The target is large ribosomal subunit protein uL29 from Pseudomonadota, a small component of the bacterial ribosome. Its site is a mostly helical stretch that mixes hydrophobic, polar and charged side chains.

Target sequence: MKASELRGKDAAGLNQELSELLKAQFSLRMQKATQQLQNTSQLKKVRKDIARVQTVLTQKANAK

Starting antibody Fv: VH: EVQLVESGGGLVQPGRSLTLSCGASGFTFSKYSMHWVRQAPGKGLEWVSGISRDGSTTGYADSVKGRFIISRDNAKNSLYLHMRSLTAEDTALYYCAKGIDSEFPLLWEFDYWGQGTLVTVSS VL: QSVLTQPPSVSAAPGQKVAISCSGSTSNIGIYLASWYQQFPGTAPKLLLYDNNKRASGIPDRFSGSKSGTSATLGITGLQTGDEAVYFCSTMDFSSGTVLFGGGTKLTVL

The two are predicted to dock like this:
Amino acid sequence: MKASELRGKDAAGLNQELSELLKAQFSLRMQKATQQLQNTSQLKKVRKDIARVQTVLTQKANAK
Amino acid sequence: EVQLVESGGGLVQPGRSLTLSCGASGFTFSKYSMHWVRQAPGKGLEWVSGISRDGSTTGYADSVKGRFIISRDNAKNSLYLHMRSLTAEDTALYYCAKGIDSEFPLLWEFDYWGQGTLVTVSS
Amino acid sequence: QSVLTQPPSVSAAPGQKVAISCSGSTSNIGIYLASWYQQFPGTAPKLLLYDNNKRASGIPDRFSGSKSGTSATLGITGLQTGDEAVYFCSTMDFSSGTVLFGGGTKLTVL
């Protein structure tokens, strides 16, 4: 999801999105720890999506 | 009523193996991740292992990795922990715990716990 | 190795309030959602809070949770003698790919 689309969400919607991304990241990390993850690029993608959501949350907090 | 009943604990010698079981009822077992958490006598909680609802993802604490195998049989509503190469440090009450919701294949928040089964590893 | 640090004990009088801290790192509390468990002597743990601040079913609103930076906090108001228990925090740790529990905090209500 692009940063501009995330900026259209309120803080509650962004925190829900972040929660879901963190749960997905944990599952991938656990698969890696047990050598069950075949495509490690999924971890990099989720990490980037988490960073985008966190950036938008910070931008909203600073604008207030 | 959700119920989780652990069994299979007992006194074993170091180096031996033991299999724990957990029977589940009161919920659709196949929709939830399941976990083992242990508590040494007088000590805190230690997550041991977890398994996703379909069994495709498993995880282990570093202290048991390579020695313990978690598994589930969704047709029997049962969770298992196969423990090998036991040491005195594995002595604990072993709890069966249920992941909190069915939206995700694996969760780390546990809403229901059994009463535990005691494993004592002693010479 | 990653550790969640809790004070070993806290105490307060009936009717008062307490805060129980859970200190972690950027690889666990700093990223992930915290949960809290209550354990009475001789019983299994009971989930109090999940997703940082959501109360489990049947948990009264005098139990609350928050997270700031790398620390999570359990707040209990209107203390009752029945609140004497051990309280554990928990979260996922990215560096190990495992689930962590804090060492537990014994609450005494005097």

Numbering runs sequentially along each chain. Antibody residues are marked heavy-chain or light-chain, and unmarked residues belong to the target, whose site spans Q16 to Q36. Each mutant is compared with the parent, the best design so far. All structures and binding effects are computed estimates that await experimental confirmation.

## Heavy-chain 58 and light-chain 32

The first mutant is heavy-chain T58→M / light-chain Y32→D. The threonine makes a backbone hydrogen bond to Q36, while the tyrosine lies against L22 and hydrogen-bonds to Q25. This variant is predicted to behave as a compromised binder. It cannot be placed reliably, but a short carboxylate seems a poor cover for L22.

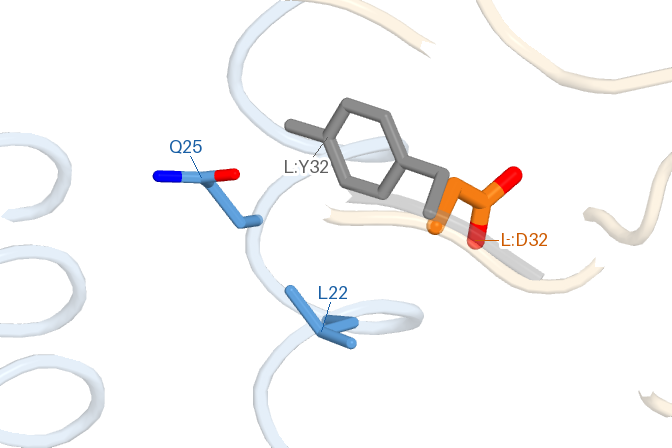
Light-chain Y32→D laid onto the parent's pose near L22 and Q25, with the old side chain gray, the new one orange and target residues blue. The close-ups each come from a single predicted structure, whose polar contacts are dashed; a bond that most other predictions lack is treated as absent in the text.

## Exchanging aromatics

In heavy-chain W108→F / light-chain F94→Y, the tryptophan touches K23 and F26. The phenylalanine rests on Q25 and R29, and its backbone hydrogen-bonds to R29. The mutant is expected to bind more avidly and becomes the parent. Heavy-chain F108 now meets F26 and M30, while light-chain Y94 keeps its predecessor's contacts. The smaller heavy-chain ring may fit better, though neither swap is isolated.

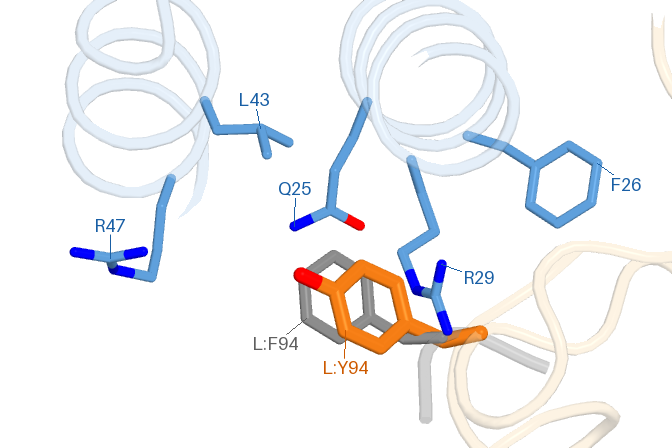
Light-chain F94→Y with Q25, F26, R29, L43 and R47.

## A serine and a glycine

Heavy-chain S56→L / light-chain G97→K replaces a serine that grazes Q36 and a glycine that skims F26, R29, M30 and A33. The prediction is a far worse binder. No dependable pose emerges, but lysine would plausibly bring unwelcome positive charge beside R29.

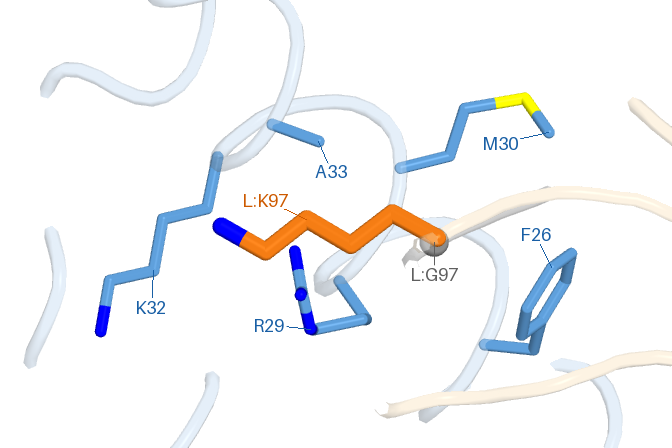
Light-chain G97→K laid onto the parent's pose near F26, R29, M30, K32 and A33.

## Heavy-chain 107 and light-chain 94

Heavy-chain L107→M / light-chain Y94→L alters a leucine lying against K23 and the tyrosine on Q25 and R29. With these swaps, predicted affinity falls sharply. The binding geometry is uncertain, though leucine may lack the flat face that suits an arginine.

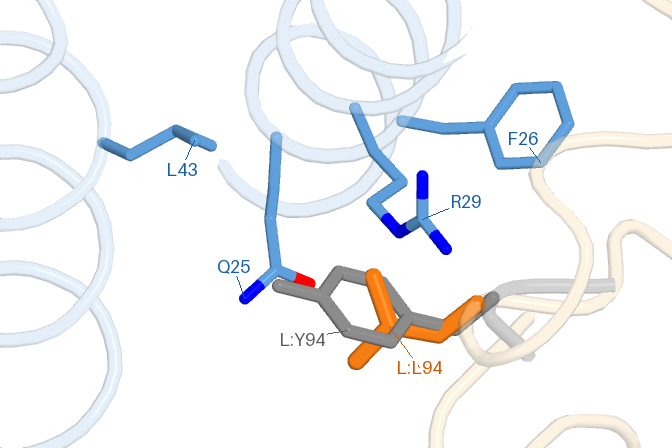
Light-chain Y94→L with Q25, F26, R29 and L43.

## Around F26

Heavy-chain F108→M / light-chain G97→L / light-chain T98→E changes the ring on F26 and M30, the glycine beside that patch, and a threonine that brushes F26. This variant is modelled as an improved binder, and all three swaps carry forward.

The methionine keeps F26, the glutamate stays marginal, and the leucine settles against F26, R29 and M30. Heavy-chain F104 gains K23 and A24, while heavy-chain T58 releases Q36. Filling the space beside the glycine is a plausible, unisolated benefit.

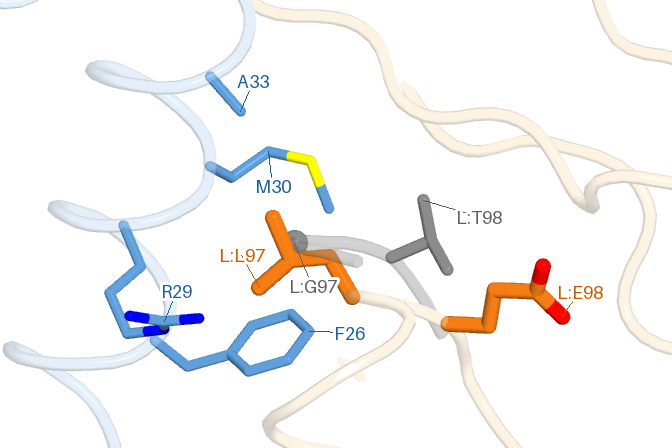
Light-chain G97→L / T98→E with F26, R29, M30 and A33.

## Hydroxyls and a leucine

The next mutant is heavy-chain F104→Y / light-chain Y94→F / light-chain L97→G. In the parent, the phenylalanine covers E20, K23 and A24, the tyrosine bonds to R29 through both backbone and side chain, and the leucine touches F26, R29 and M30. The mutant should bind far less avidly, according to the prediction.

Heavy-chain Y104 hydrogen-bonds to E20 but leaves A24. Light-chain F94 reaches Q25 and L43 but loses the side-chain bond to R29, and the glycine makes only glancing contact. Weaker engagement around R29 may outweigh the gains.

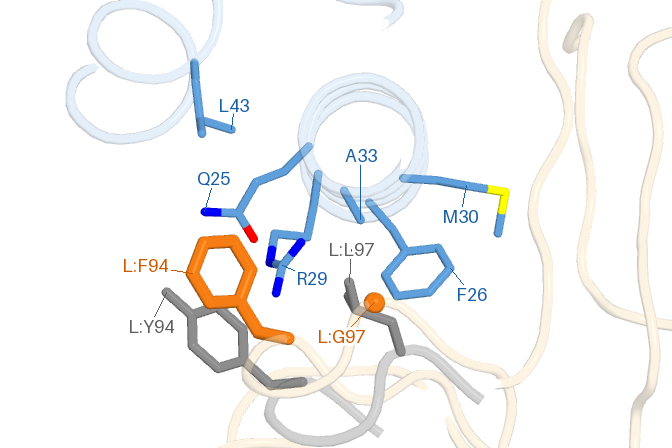
Light-chain Y94→F / L97→G with Q25, F26, R29, M30, A33 and L43.

## Heavy-chain 104 and light-chain 97

Heavy-chain F104→Y / light-chain L97→D revisits the ring over E20, K23 and A24 and the leucine on F26, R29 and M30. The computed verdict is a much poorer binder, with no trustworthy pose. Aspartate might complement R29 but would leave its hydrophobic neighbours uncovered, and the tyrosine may also be costly.

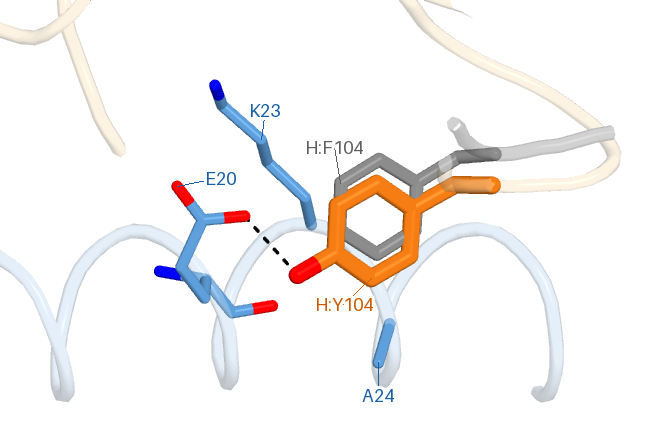
Heavy-chain F104→Y with E20, K23 and A24.

## Both third loops

Heavy-chain F104→L / light-chain D93→E / light-chain Y94→R replaces that same ring, an aspartate at the edge of F26, and the tyrosine bonded to R29. Affinity is expected to drop steeply. The complex is too uncertain to read, but two aromatic faces disappear, and the arginine could repel R29.

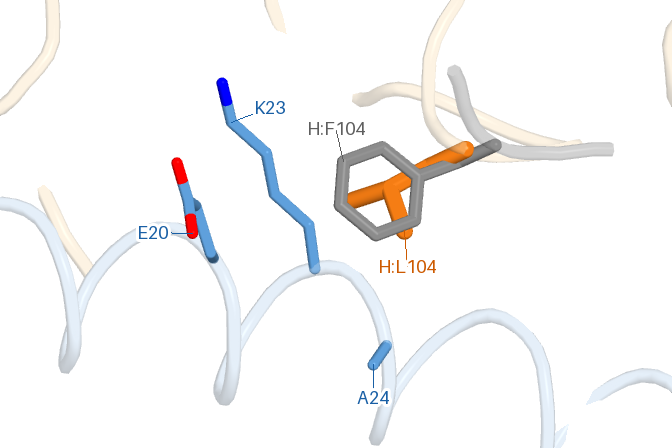
Heavy-chain F104→L with E20, K23 and A24.

## Two charged residues

In heavy-chain D101→W / light-chain K54→S, the aspartate only brushes K23 and the lysine hydrogen-bonds to Q16. This variant is predicted to be a weaker binder. Tryptophan leans on K23, but serine makes no steady contact. The added packing apparently cannot repay losing the Q16 bond and an acid near K23.

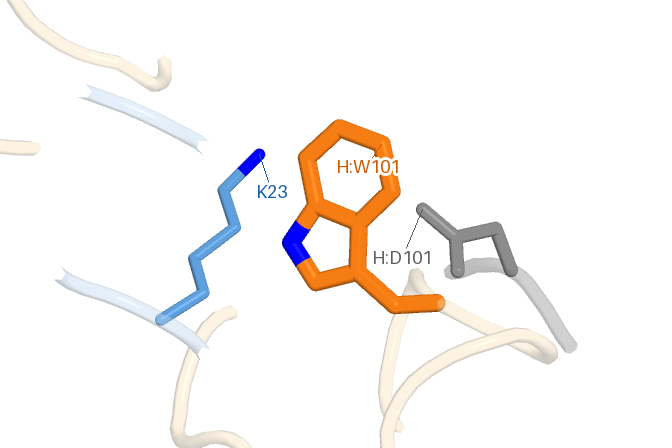
Heavy-chain D101→W with K23.

## Two methionines

Heavy-chain M108→F / light-chain M92→A changes two side chains that both press on F26. The mutant is expected to bind far more avidly and becomes the parent.

Both replacements still touch F26, although light-chain L97 no longer does. Heavy-chain D101 forms a salt bridge with K23, heavy-chain P105 meets S27, and the heavy-chain L106 backbone hydrogen-bonds to S27. Alanine may make room for the ring and let the heavy-chain loop settle closer, but the swaps' shares cannot be separated.

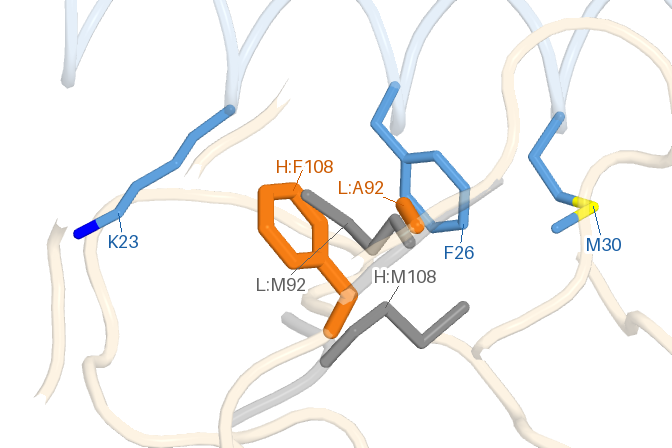
Heavy-chain M108→F / light-chain M92→A with K23, F26 and M30.

## Heavy-chain 59 and light-chain 32

Heavy-chain G59→T / light-chain Y32→R replaces a glycine grazing M30 and the tyrosine, which now covers L22 and F26 while bonding to Q25. The forecast is a far worse binder. Threonine packs against M30, and arginine retains L22 and Q25 but loses F26. Heavy-chain D101 also loses its salt bridge, suggesting a wider disturbance of the fit.

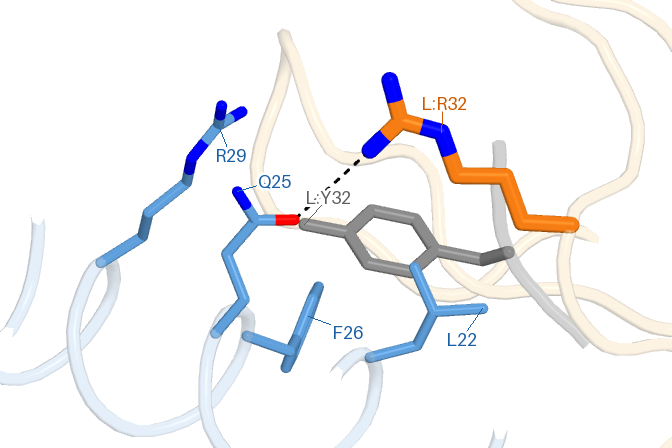
Light-chain Y32→R with L22, Q25, F26 and R29.

## An amide and a thioether

Heavy-chain D101→N / light-chain Y32→M alters the salt-bridge partner of K23 and the tyrosine on L22, Q25 and F26. With this pair, predicted affinity decreases. Asparagine scarcely reaches K23, and methionine keeps the hydrophobic contacts without the Q25 bond. Either polar loss could matter.

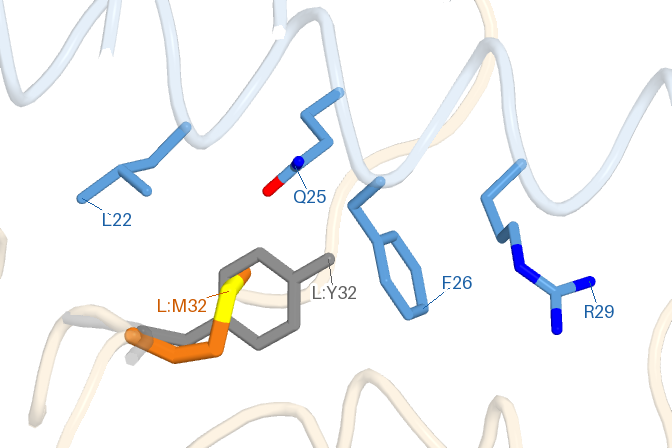
Light-chain Y32→M with L22, Q25, F26 and R29.

## Heavy-chain 108 and light-chain 97

In heavy-chain F108→K / light-chain L97→F, the original ring touches F26 and the leucine touches R29 and M30. This variant is modelled as a severely compromised binder. No convincing pose is found, but burying a charge against F26 is probably costly, and the new ring may be too bulky.

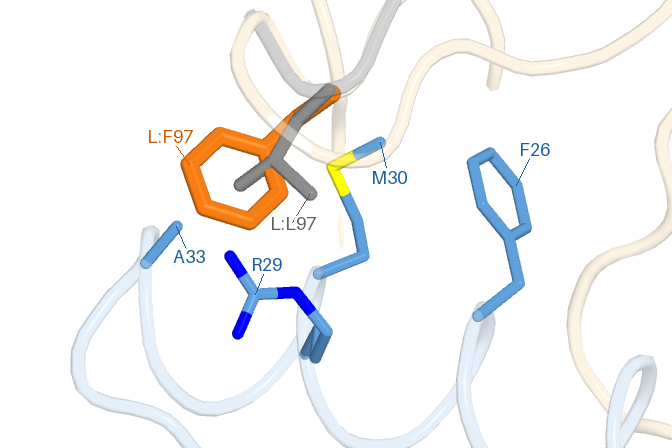
Light-chain L97→F with F26, R29, M30 and A33.

## Two light-chain leucines

Light-chain L33→N / L97→I changes one leucine against S19, L22 and K23 and another against R29 and M30. The mutant is expected to bind much less avidly. Isoleucine preserves its contacts, whereas asparagine trades its packing for a hydrogen bond to S19. That trade is the likelier cause, although isoleucine's branching could contribute.

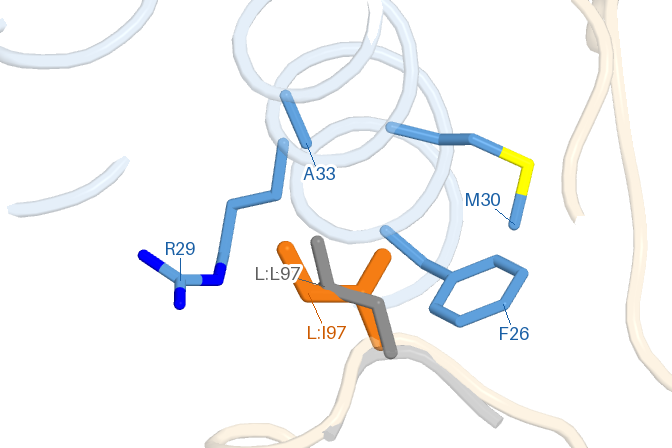
Light-chain L97→I with F26, R29, M30 and A33.

## Three loops at once

Heavy-chain P105→N / light-chain Y32→N / light-chain K54→R replaces the proline on S27, the tyrosine on L22, Q25 and F26, and the lysine bonded to Q16. The prediction is a much weaker binder. Both asparagines only skim the target, and arginine finds no lasting partner, so the loss is probably shared.

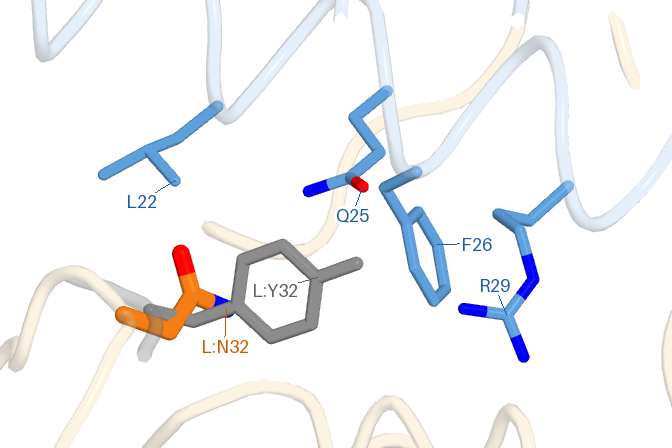
Light-chain Y32→N with L22, Q25, F26 and R29.

## A charge reversal and an imidazole

Heavy-chain E103→K / light-chain Y32→H changes a glutamate close to the like-charged E20 and the tyrosine on L22, Q25 and F26. Here affinity is expected to decline. Lysine forms a salt bridge with E20, but histidine keeps only L22. Losing Q25 and F26 may mask a useful charge reversal.

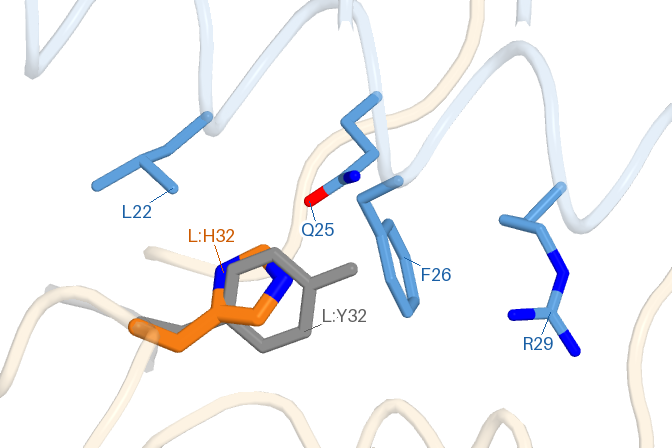
Light-chain Y32→H with L22, Q25, F26 and R29.

## Heavy-chain 56 and 108, light-chain 97

Heavy-chain S56→N / heavy-chain F108→I / light-chain L97→F alters the serine near Q36, the ring on F26 and the leucine on R29 and M30. This variant is predicted to behave as a far poorer binder.

Asparagine remains peripheral, isoleucine keeps F26, and the new phenylalanine holds R29 but exchanges M30 for A33. Hydrogen bonds to Q25, S27 and the R29 backbone bond from light-chain Y94 all vanish, suggesting that the altered shapes unsettle neighbouring loops.

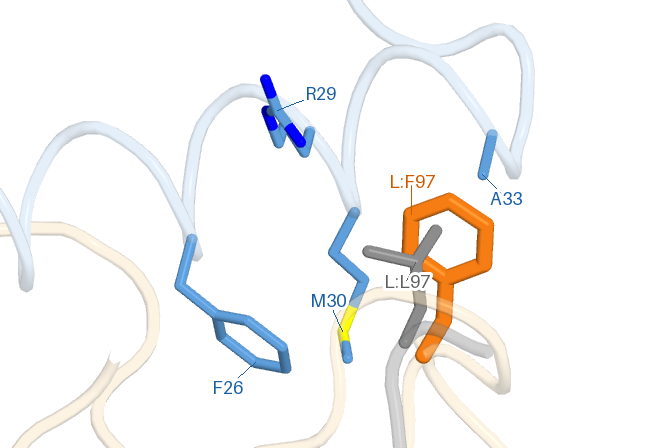
Light-chain L97→F with F26, R29, M30 and A33.

## What the target wants

The best design carries heavy-chain W108→F and light-chain M92→A / F94→Y / G97→L / T98→E. Its modelled interface is confident, and it is predicted to bind far better than the start.

Final sequences: VH: EVQLVESGGGLVQPGRSLTLSCGASGFTFSKYSMHWVRQAPGKGLEWVSGISRDGSTTGYADSVKGRFIISRDNAKNSLYLHMRSLTAEDTALYYCAKGIDSEFPLLFEFDYWGQGTLVTVSS VL: QSVLTQPPSVSAAPGQKVAISCSGSTSNIGIYLASWYQQFPGTAPKLLLYDNNKRASGIPDRFSGSKSGTSATLGITGLQTGDEAVYFCSTADYSSLEVLFGGGTKLTVL

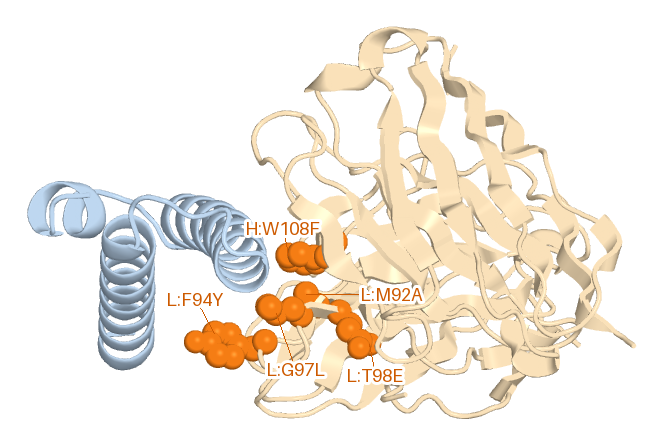
The final complex, with the target pale blue, the binder pale orange and side chains that differ from the start as orange spheres.

The predictions favor hydrophobic cover along the helix, though every swap was tested in company. F26 suits heavy-chain F108 paired with the small light-chain A92. R29 and M30 suit light-chain L97, with light-chain Y94 hydrogen-bonding to R29. Light-chain Y32 combines packing on L22 and F26 with a bond to Q25, which no replacement tried fully reproduces.

K23 favors surrounding acids, namely heavy-chain D101, heavy-chain E109 and light-chain D51, together with nonpolar contact from heavy-chain F104, heavy-chain L107 and light-chain L33. Heavy-chain P105 and the heavy-chain L106 backbone hold S27, and light-chain K54 reaches Q16.

The predictions argue against charges at heavy-chain 108 or light-chain 97, a bulky ring at light-chain 97, removing the aromatics at heavy-chain 104 or light-chain 32 and 94, and trading broad packing for a short polar side chain.